# Designing a nanobody against a PaaI family thioesterase

The target is a PaaI family thioesterase from Betaproteobacteria.

Target sequence: MINTPEAFEHLLDQSPYARTIGMKIQLTDGQLEFYLPFAPHNIGNDQMPALHGGLIGGFMEMAAIMHMVCIQDDAKTPKTVDFSIDYLRPGFARDLYAACSVTKHGKQVANVQVTAWQESPDKPVAIARAHLLLD

Starting nanobody, numbered sequentially rather than by an antibody scheme: QVQLQESGGGLVQPGGSLRLSCAASGSISSFNLLGWYRQDPGKGRELVALIISRSILYYAGSVKGRFTISRDNAKNTVYLEMSSLKPEDTAVYYCNAIRLGTGVPGPDFWGQGTQVTVSS

Predicted starting complex, target first:
Amino acid sequence: MINTPEAFEHLLDQSPYARTIGMKIQLTDGQLEFYLPFAPHNIGNDQMPALHGGLIGGFMEMAAIMHMVCIQDDAKTPKTVDFSIDYLRPGFARDLYAACSVTKHGKQVANVQVTAWQESPDKPVAIARAHLLLD
Amino acid sequence: QVQLQESGGGLVQPGGSLRLSCAASGSISSFNLLGWYRQDPGKGRELVALIISRSILYYAGSVKGRFTISRDNAKNTVYLEMSSLKPEDTAVYYCNAIRLGTGVPGPDFWGQGTQVTVSS
């Protein structure tokens, strides 16, 4: 599988929030994978002192939105109608990964499950569900 | 199983133009990523142009302004219009197609490639 991170950097440039948190996108085995790199290059001062629940939640919500941007038929950016998150394990100062599963893709709404992990998707840090308006 | 077949490569002088076509054996309307890659001998494949979803376009910096990617869902074909060709554009060009959103990873689809040679 060929990784296309340069194409996704262009997409992320259009989202100030994704750039602020340092979010990245890559393809792994034909699947979109989202991640927040652990950033020793945020030298002297961690630009994300709130790498706690709020950052994890914001990252997972943005992952759901970006996933739907990549698969929807329309150019409109999806908007969150509802977002719920279960924090299952502590998020440590390491890379954080997420992947999405689309559980419903209607014409006007989508339901997206997001799994976030650090070691393995089988040991999630958090699981979230997003209800997105596509229209 | 979708099969992709590139065509339209060939030998061209610097400054010339070519149109590459990637014909699919089935519908391309469900593909979320449609792209052109190129490969020099002994190197990895490099992304040249990509369509994300239906309307989000990406071009590598080296080809921006000279190349145009497009899709024709009715003909199940992806195109790469190449103009102002340079010797550095010499490569095998591959078409690639990916479906997203299944929640289960699957293989991407690749064509066999078409040679583009730009030389004086």

All structures and binding changes here are computed predictions, not experimental observations.

## Mutant 1

Q: The nanobody gets proline in place of Leu100, which rests on target Leu32 and Ile71, and leucine in place of Gly103, which grazes target Gln31, Cys100 and Ser101. Is predicted binding stronger or weaker?

A: Weaker, with no reliable pose. Both changes restrict the CDR3 backbone and may distort the loop.

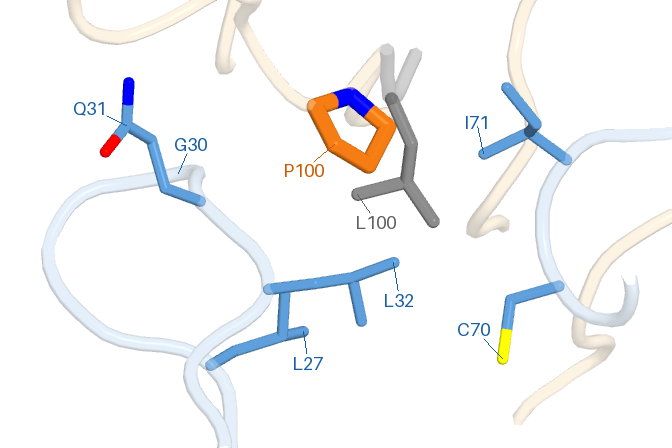
Proline in place of Leu100 near target Leu32 and Ile71, with the old side chain gray, the new one orange and target residues blue. These views use one predicted model apiece and draw its polar contacts as dashes; some don't hold up in repeat predictions, and the text doesn't count them.

## Mutant 2

Q: Nanobody Leu50 brushes target Ala7, and Ile98 brushes target Leu27 and Gly30. Are isoleucine in place of Leu50 and phenylalanine in place of Ile98 expected to increase affinity?

A: No, a decrease is expected. The placement is uncertain, and such light contacts do not explain the loss.

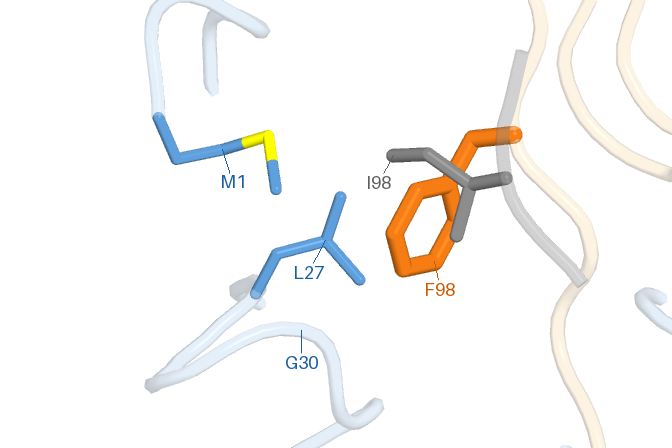
Phenylalanine in place of Ile98, with target Met1, Leu27 and Gly30.

## Mutant 3

Q: The nanobody takes glycine in place of Ser53, which hydrogen-bonds to target Gln72's backbone, and phenylalanine in place of Leu100, which contacts target Leu32 and Ile71. What happens to predicted binding?

A: It decreases, leaving no trustworthy pose. Glycine lacks serine's hydroxyl, and the ring may crowd the hydrophobic patch.

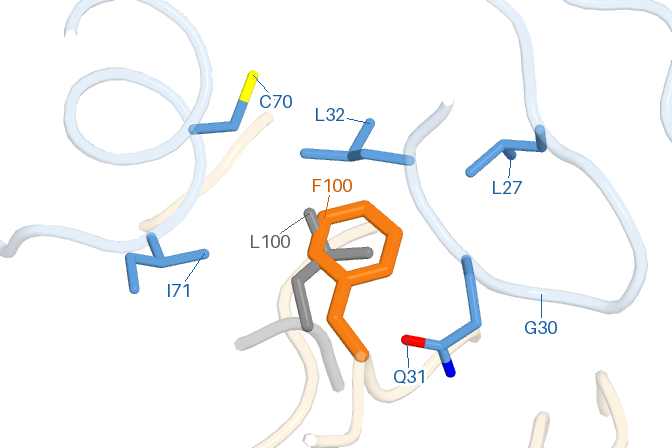
Phenylalanine in place of Leu100, with target Leu32 and Ile71.

## Mutant 4

Q: Nanobody Gly101 skims target His67 and Val102, while Val104 skims target Gln31. Can leucine in place of Gly101 and threonine in place of Val104 out-bind the current lead, still the starting design?

A: No, the mutant is predicted to fall short and docks unconvincingly. Position 101 may lack room for a side chain.

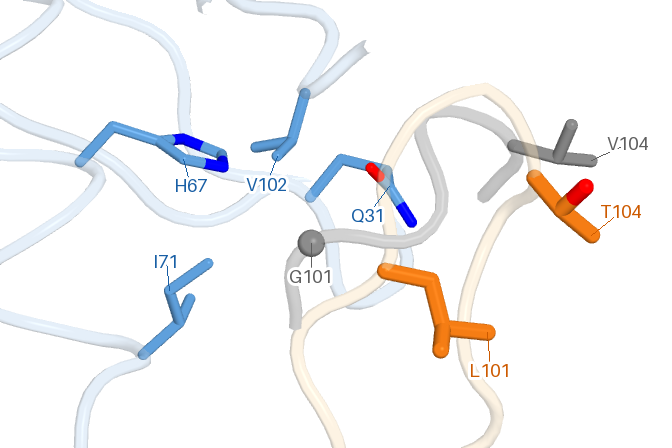
Leucine in place of Gly101 and threonine in place of Val104, with target Gln31, His67 and Val102.

## Mutant 5

Q: Nanobody Tyr58 lies against target Glu6, Ala7 and His10; Thr102 has no lasting contact. What verdict describes the predicted effect on binding of phenylalanine in place of Tyr58 and asparagine in place of Thr102?

A: Improvement. It is large, and this becomes the current lead. Phe58 keeps the same helix contacts, while Asn102 meets target Ser101 and Val102, hydrogen-bonding to the latter's backbone. The backbones of nanobody Gly101 and Gly103 gain bonds to target Gly30 and Gln31, although Tyr37 and Pro105 each lose a contact. The amide may anchor CDR3, but neither change is tested alone.

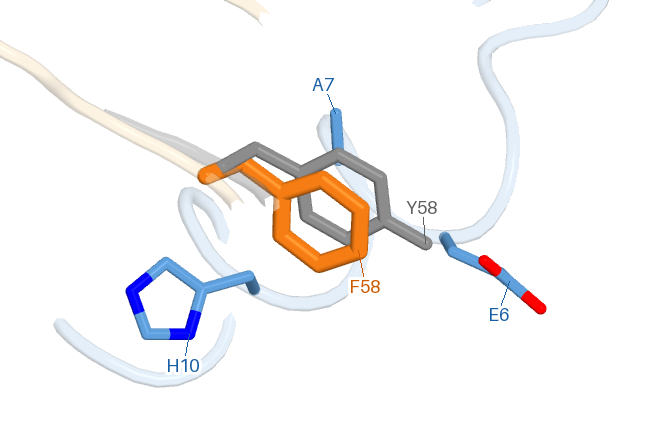
Phenylalanine in place of Tyr58, with target Glu6, Ala7 and His10.

## Mutant 6

Q: Nanobody Asn102 bonds to target Val102, and Gly106 pairs backbones with target Asp29. With tyrosine in place of both Asn102 and Gly106, how does modelled binding compare with the current lead's?

A: It is much weaker. Tyr102 touches target Val102 without the hydrogen bond, and Tyr106 merely grazes target Gln31. Nanobody Gly101 and Gly103 also lose their bonds, suggesting that the rings displace the loop.

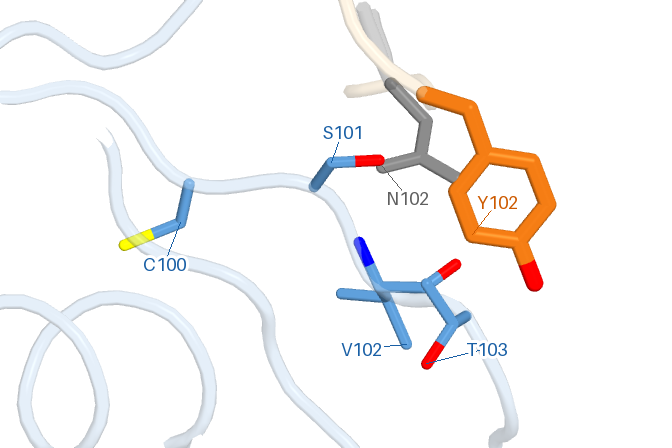
Tyrosine in place of Asn102, with target Ser101 and Val102.

## Mutant 7

Q: The nanobody gets isoleucine in place of Leu50, which brushes target Thr4 and Ala7, and serine in place of Arg54, which forms a salt bridge with target Asp73. Is predicted binding stronger or weaker?

A: Much weaker, without a dependable pose. Serine may be too short to reach target Asp73, but Ile50 also features in mutant 2's decline.

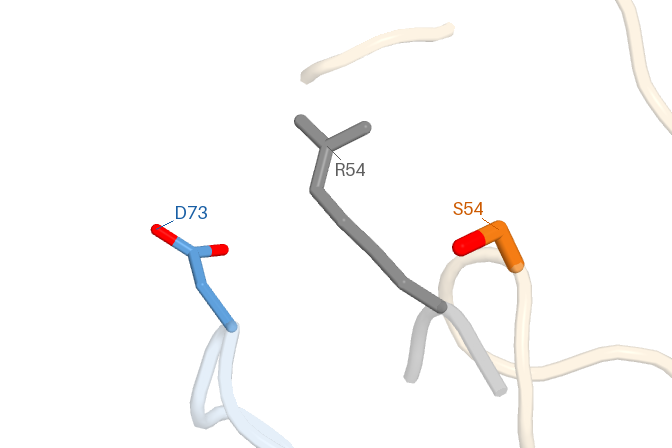
Serine in place of Arg54, overlaid on the current lead's pose, with target Asp73.

## Mutant 8

Q: Nanobody Asn102, Gly103 and Gly106 hydrogen-bond to target Val102, Gln31 and Asp29, respectively. Are isoleucine in place of Asn102, tyrosine in place of Gly103 and histidine in place of Gly106 expected to increase affinity?

A: No, a large decrease is expected, and no convincing complex forms. Losing the amide and two flexible glycines probably disrupts the loop's hydrogen bonding.

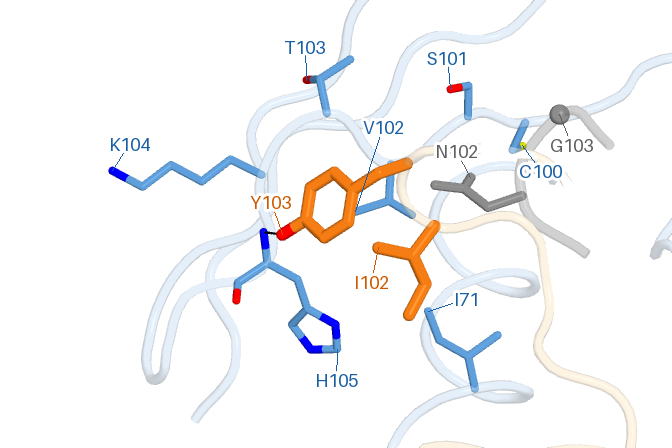
Isoleucine in place of Asn102 and tyrosine in place of Gly103, with target Cys100, Ser101 and Val102.

## Mutant 9

Q: The nanobody takes valine in place of Ile98, which contacts target Ile2, and glycine in place of Val104, whose backbone bonds to target Gln31. What happens to predicted binding?

A: It decreases. Val98 contacts target Met1 instead, Gly104 only skims target Gly30 and Gln31, and nanobody Gly103 loses its bond to that glutamine. The loop may sit more loosely in this combination.

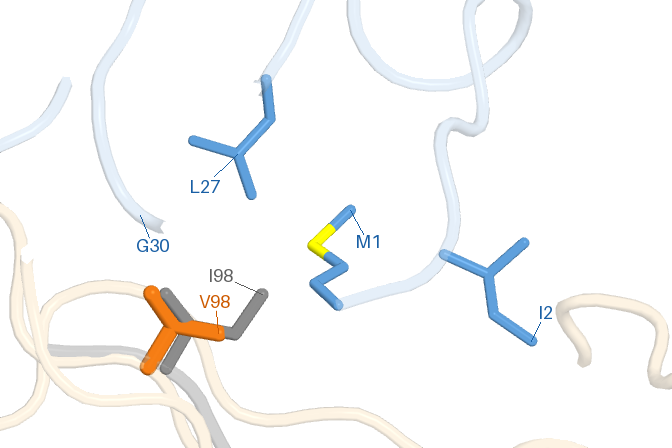
Valine in place of Ile98, with target Met1, Ile2 and Leu27.

## Mutant 10

Q: Nanobody Leu50 grazes target Thr4 and Ala7, Ser53 grazes target Val69, Cys70 and Gln72, and Ile56 contacts target Leu11. Can phenylalanine in place of Leu50, lysine in place of Ser53 and leucine in place of Ile56 out-bind the current lead?

A: No, predicted binding falls far short, and the pose is unreliable. The added bulk may crowd CDR2 against the target's helices.

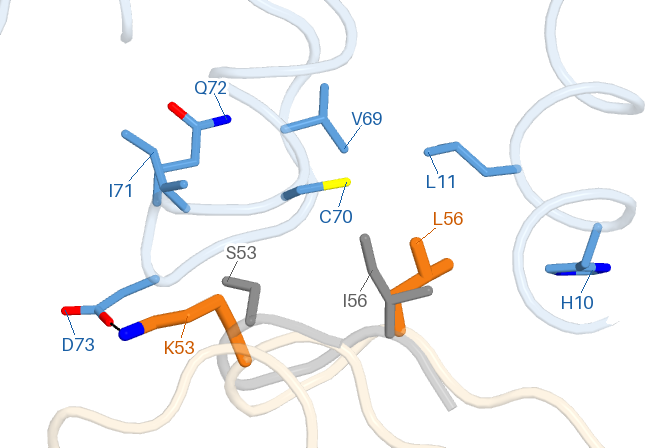
Lysine in place of Ser53 and leucine in place of Ile56, with target Leu11, Cys70 and Gln72.

## Mutant 11

Q: Nanobody Ser53 brushes target Val69, Cys70 and Gln72; Gly103's backbone bonds to target Gln31. What verdict describes the predicted effect on binding of glutamine in place of Ser53 and alanine in place of Gly103?

A: Decline. It is steep, with no credible pose. Either site may be too tight for a larger residue.

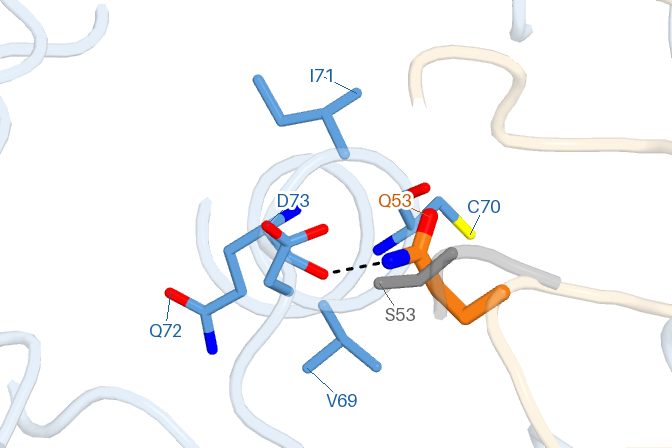
Glutamine in place of Ser53, with target Val69, Cys70 and Gln72.

## Mutant 12

Q: Nanobody Leu50 skims target Thr4 and Ala7, Ile98 contacts target Ile2, and Val104's backbone bonds to target Gln31. With alanine in place of Leu50, leucine in place of Ile98 and isoleucine in place of Val104, how does modelled binding compare with the current lead's?

A: It is far weaker, and the docking is uncertain. Leu50 may support the nanobody's own surface, though the contacts single out no cause.

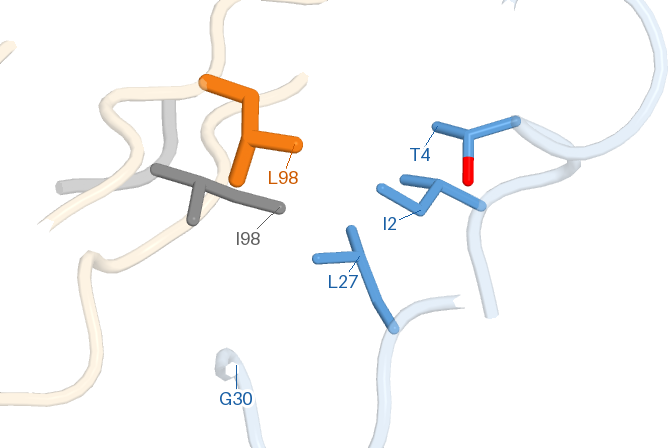
Leucine in place of Ile98, with target Ile2 and Leu27.

## Mutant 13

Q: Nanobody Arg54 forms a salt bridge with target Asp73, Ile98 contacts target Ile2, and Asp108 grazes that same isoleucine. With glutamine in place of Arg54, valine in place of Ile98 and glutamate in place of Asp108, is predicted binding stronger or weaker?

A: Stronger, making this the current lead. Gln54 still lies against target Asp73, so the salt bridge appears dispensable. Val98 meets target Leu27, and the longer Glu108 reaches target Met1. Nanobody Tyr37 and Ser53 gain contacts with target Thr4 and Cys70. Better overall packing may explain the gain.

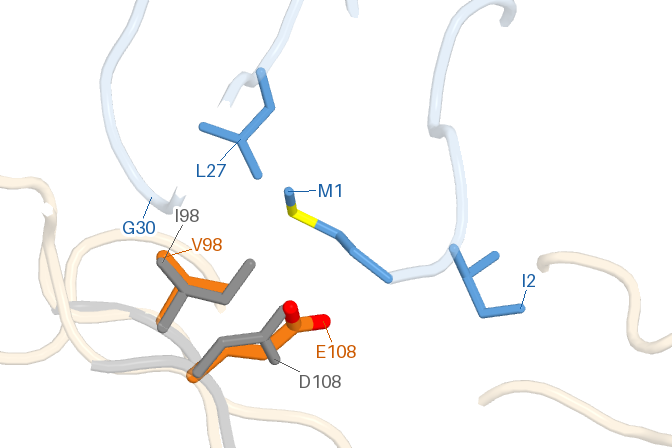
Valine in place of Ile98 and glutamate in place of Asp108, with target Met1, Ile2 and Leu27.

## Mutant 14

Q: Nanobody Phe58 covers target Glu6, Ala7 and His10, while Leu100 contacts target Leu32 and Ile71. Are isoleucine in place of Phe58 and alanine in place of Leu100 expected to increase affinity?

A: No, a sharp decrease is expected, with no reliable pose. Both changes shrink side chains, probably leaving two patches poorly covered.

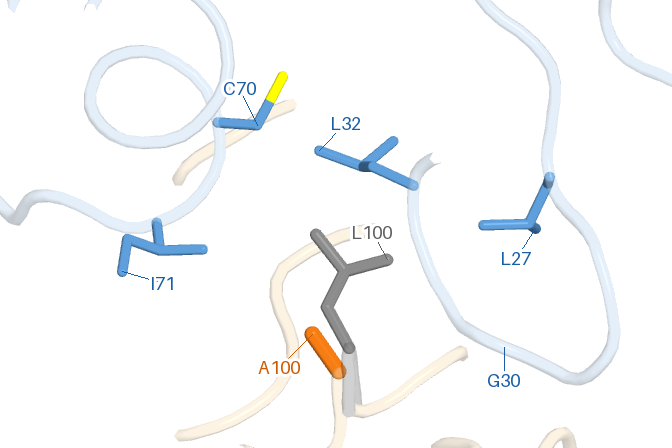
Alanine in place of Leu100, overlaid on the current lead's pose, with target Leu32 and Ile71.

## Mutant 15

Q: The nanobody takes valine in place of Ser55, which brushes target Ala75, and aspartate in place of Gly103, whose backbone bonds to target Gln31. What happens to predicted binding?

A: It drops greatly, and the placement is doubtful. Every replacement of Gly103 so far accompanies a loss, suggesting that the loop needs glycine there.

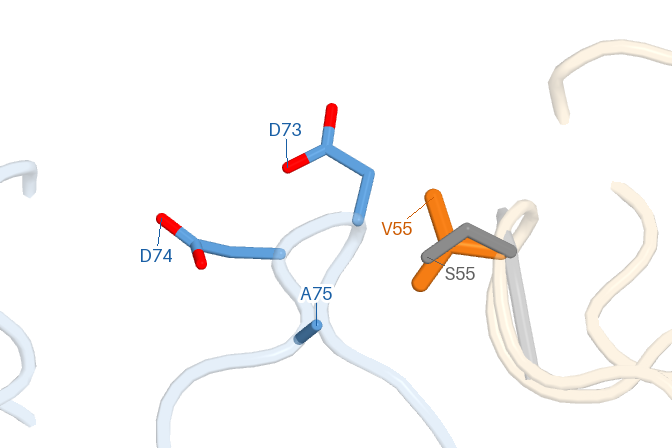
Valine in place of Ser55, with target Asp73, Asp74 and Ala75.

## Mutant 16

Q: Nanobody Leu100 contacts target Leu32 and Ile71, and Val104's backbone bonds to target Gln31. Can isoleucine in place of Leu100 and glycine in place of Val104 out-bind the current lead?

A: Yes, it is predicted to, and becomes the current lead. Ile100 keeps both hydrophobic partners. Gly104 only grazes target Gln31, but nanobody Gly103 now pairs backbones with target Cys100. The loop may settle better, though mutant 9 shows that Gly104 does not guarantee a gain.

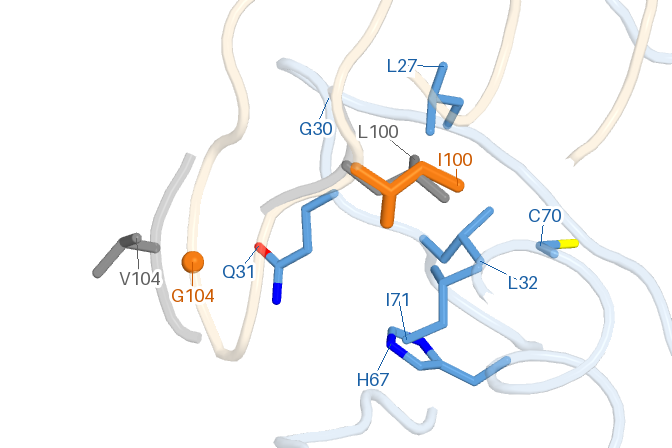
Isoleucine in place of Leu100 and glycine in place of Val104, with target Gln31, Leu32 and Ile71.

## Mutant 17

Q: Nanobody Gly101 pairs backbones with target Gly30; Pro105 skims target Asp29 and Gln31. What verdict describes the predicted effect on binding of leucine in place of Gly101 and isoleucine in place of Pro105?

A: Decline. It is large and leaves no trustworthy pose. As in mutant 4, Leu101 may obstruct the loop's approach, and losing proline could alter its shape.

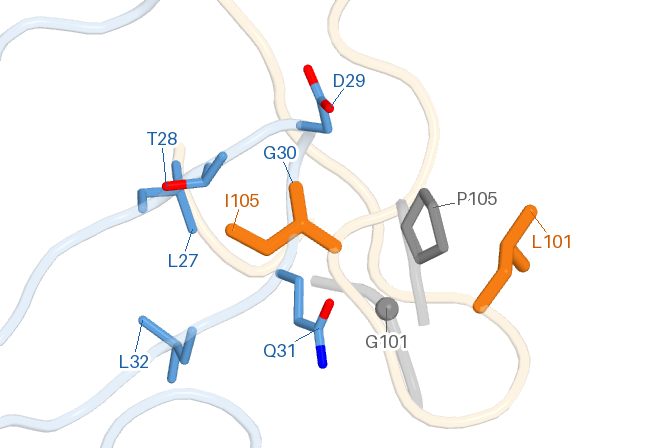
Isoleucine in place of Pro105 and leucine in place of Gly101, overlaid on the current lead's pose, with target Asp29, Gly30 and Gln31.

## Mutant 18

Q: Nanobody Ser53 bonds to target Gln72's backbone, and Ile100 contacts target Leu32 and Ile71. With glycine in place of Ser53 and leucine in place of Ile100, how does modelled binding compare with the current lead's?

A: It is much weaker. Gly53 makes no lasting contact, and Leu100 keeps only target Leu32. Nanobody Gly106 bonds to target Gly30 instead of Gly101 doing so, and Asn102 trades its side-chain bond to target Val102 for a backbone one. Both loops probably lose some grip.

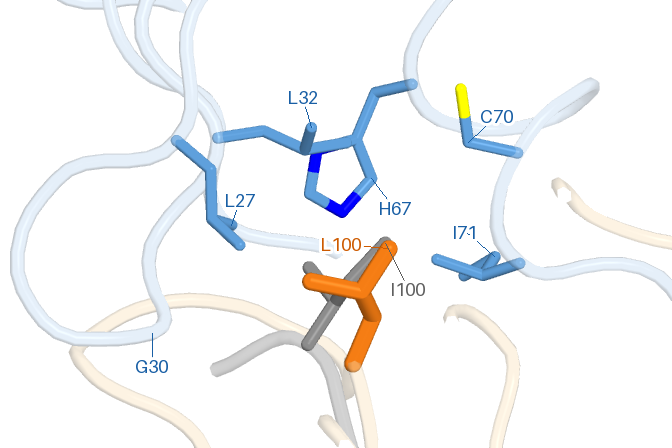
Leucine in place of Ile100, with target Leu32 and Ile71.

## What this target wants

The best design is mutant 16, predicted to bind far better than the start through a confidently modelled interface. Its accumulated changes are Gln54, Phe58, Val98, Ile100, Asn102, Gly104 and Glu108.

Final sequence: QVQLQESGGGLVQPGGSLRLSCAASGSISSFNLLGWYRQDPGKGRELVALIISQSILFYAGSVKGRFTISRDNAKNTVYLEMSSLKPEDTAVYYCNAVRIGNGGPGPEFWGQGTQVTVSS

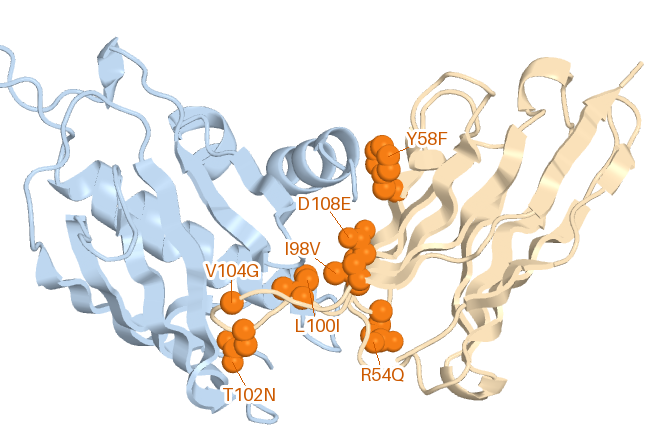
The final complex, with the target pale blue, the nanobody pale orange and side chains differing from the start as orange spheres.

In CDR3, the predictions favor branched hydrophobic residues: Val98 against target Leu27, and Ile100 against target Leu32 and Ile71. They also favor Asn102's amide bonding to target Val102's backbone, and glycines at 101, 103 and 106 pairing with the backbones of target Gly30, Cys100 and Asp29.

In CDR2, they favor a small hydroxyl at 53 for target Gln72, a long polar residue at 54 beside target Asp73, and an aromatic ring at 58 over target Glu6, Ala7 and His10. Nanobody Ile52 and Ile56 contact target Cys70 and Leu11, while Tyr37, Asn96, Glu108 and Trp110 surround target Ile2.

The predictions discourage replacing nanobody Leu50, Ser53 or those three glycines, and putting proline, alanine or phenylalanine at 100. Since changes always come in groups, each single-position preference remains an inference.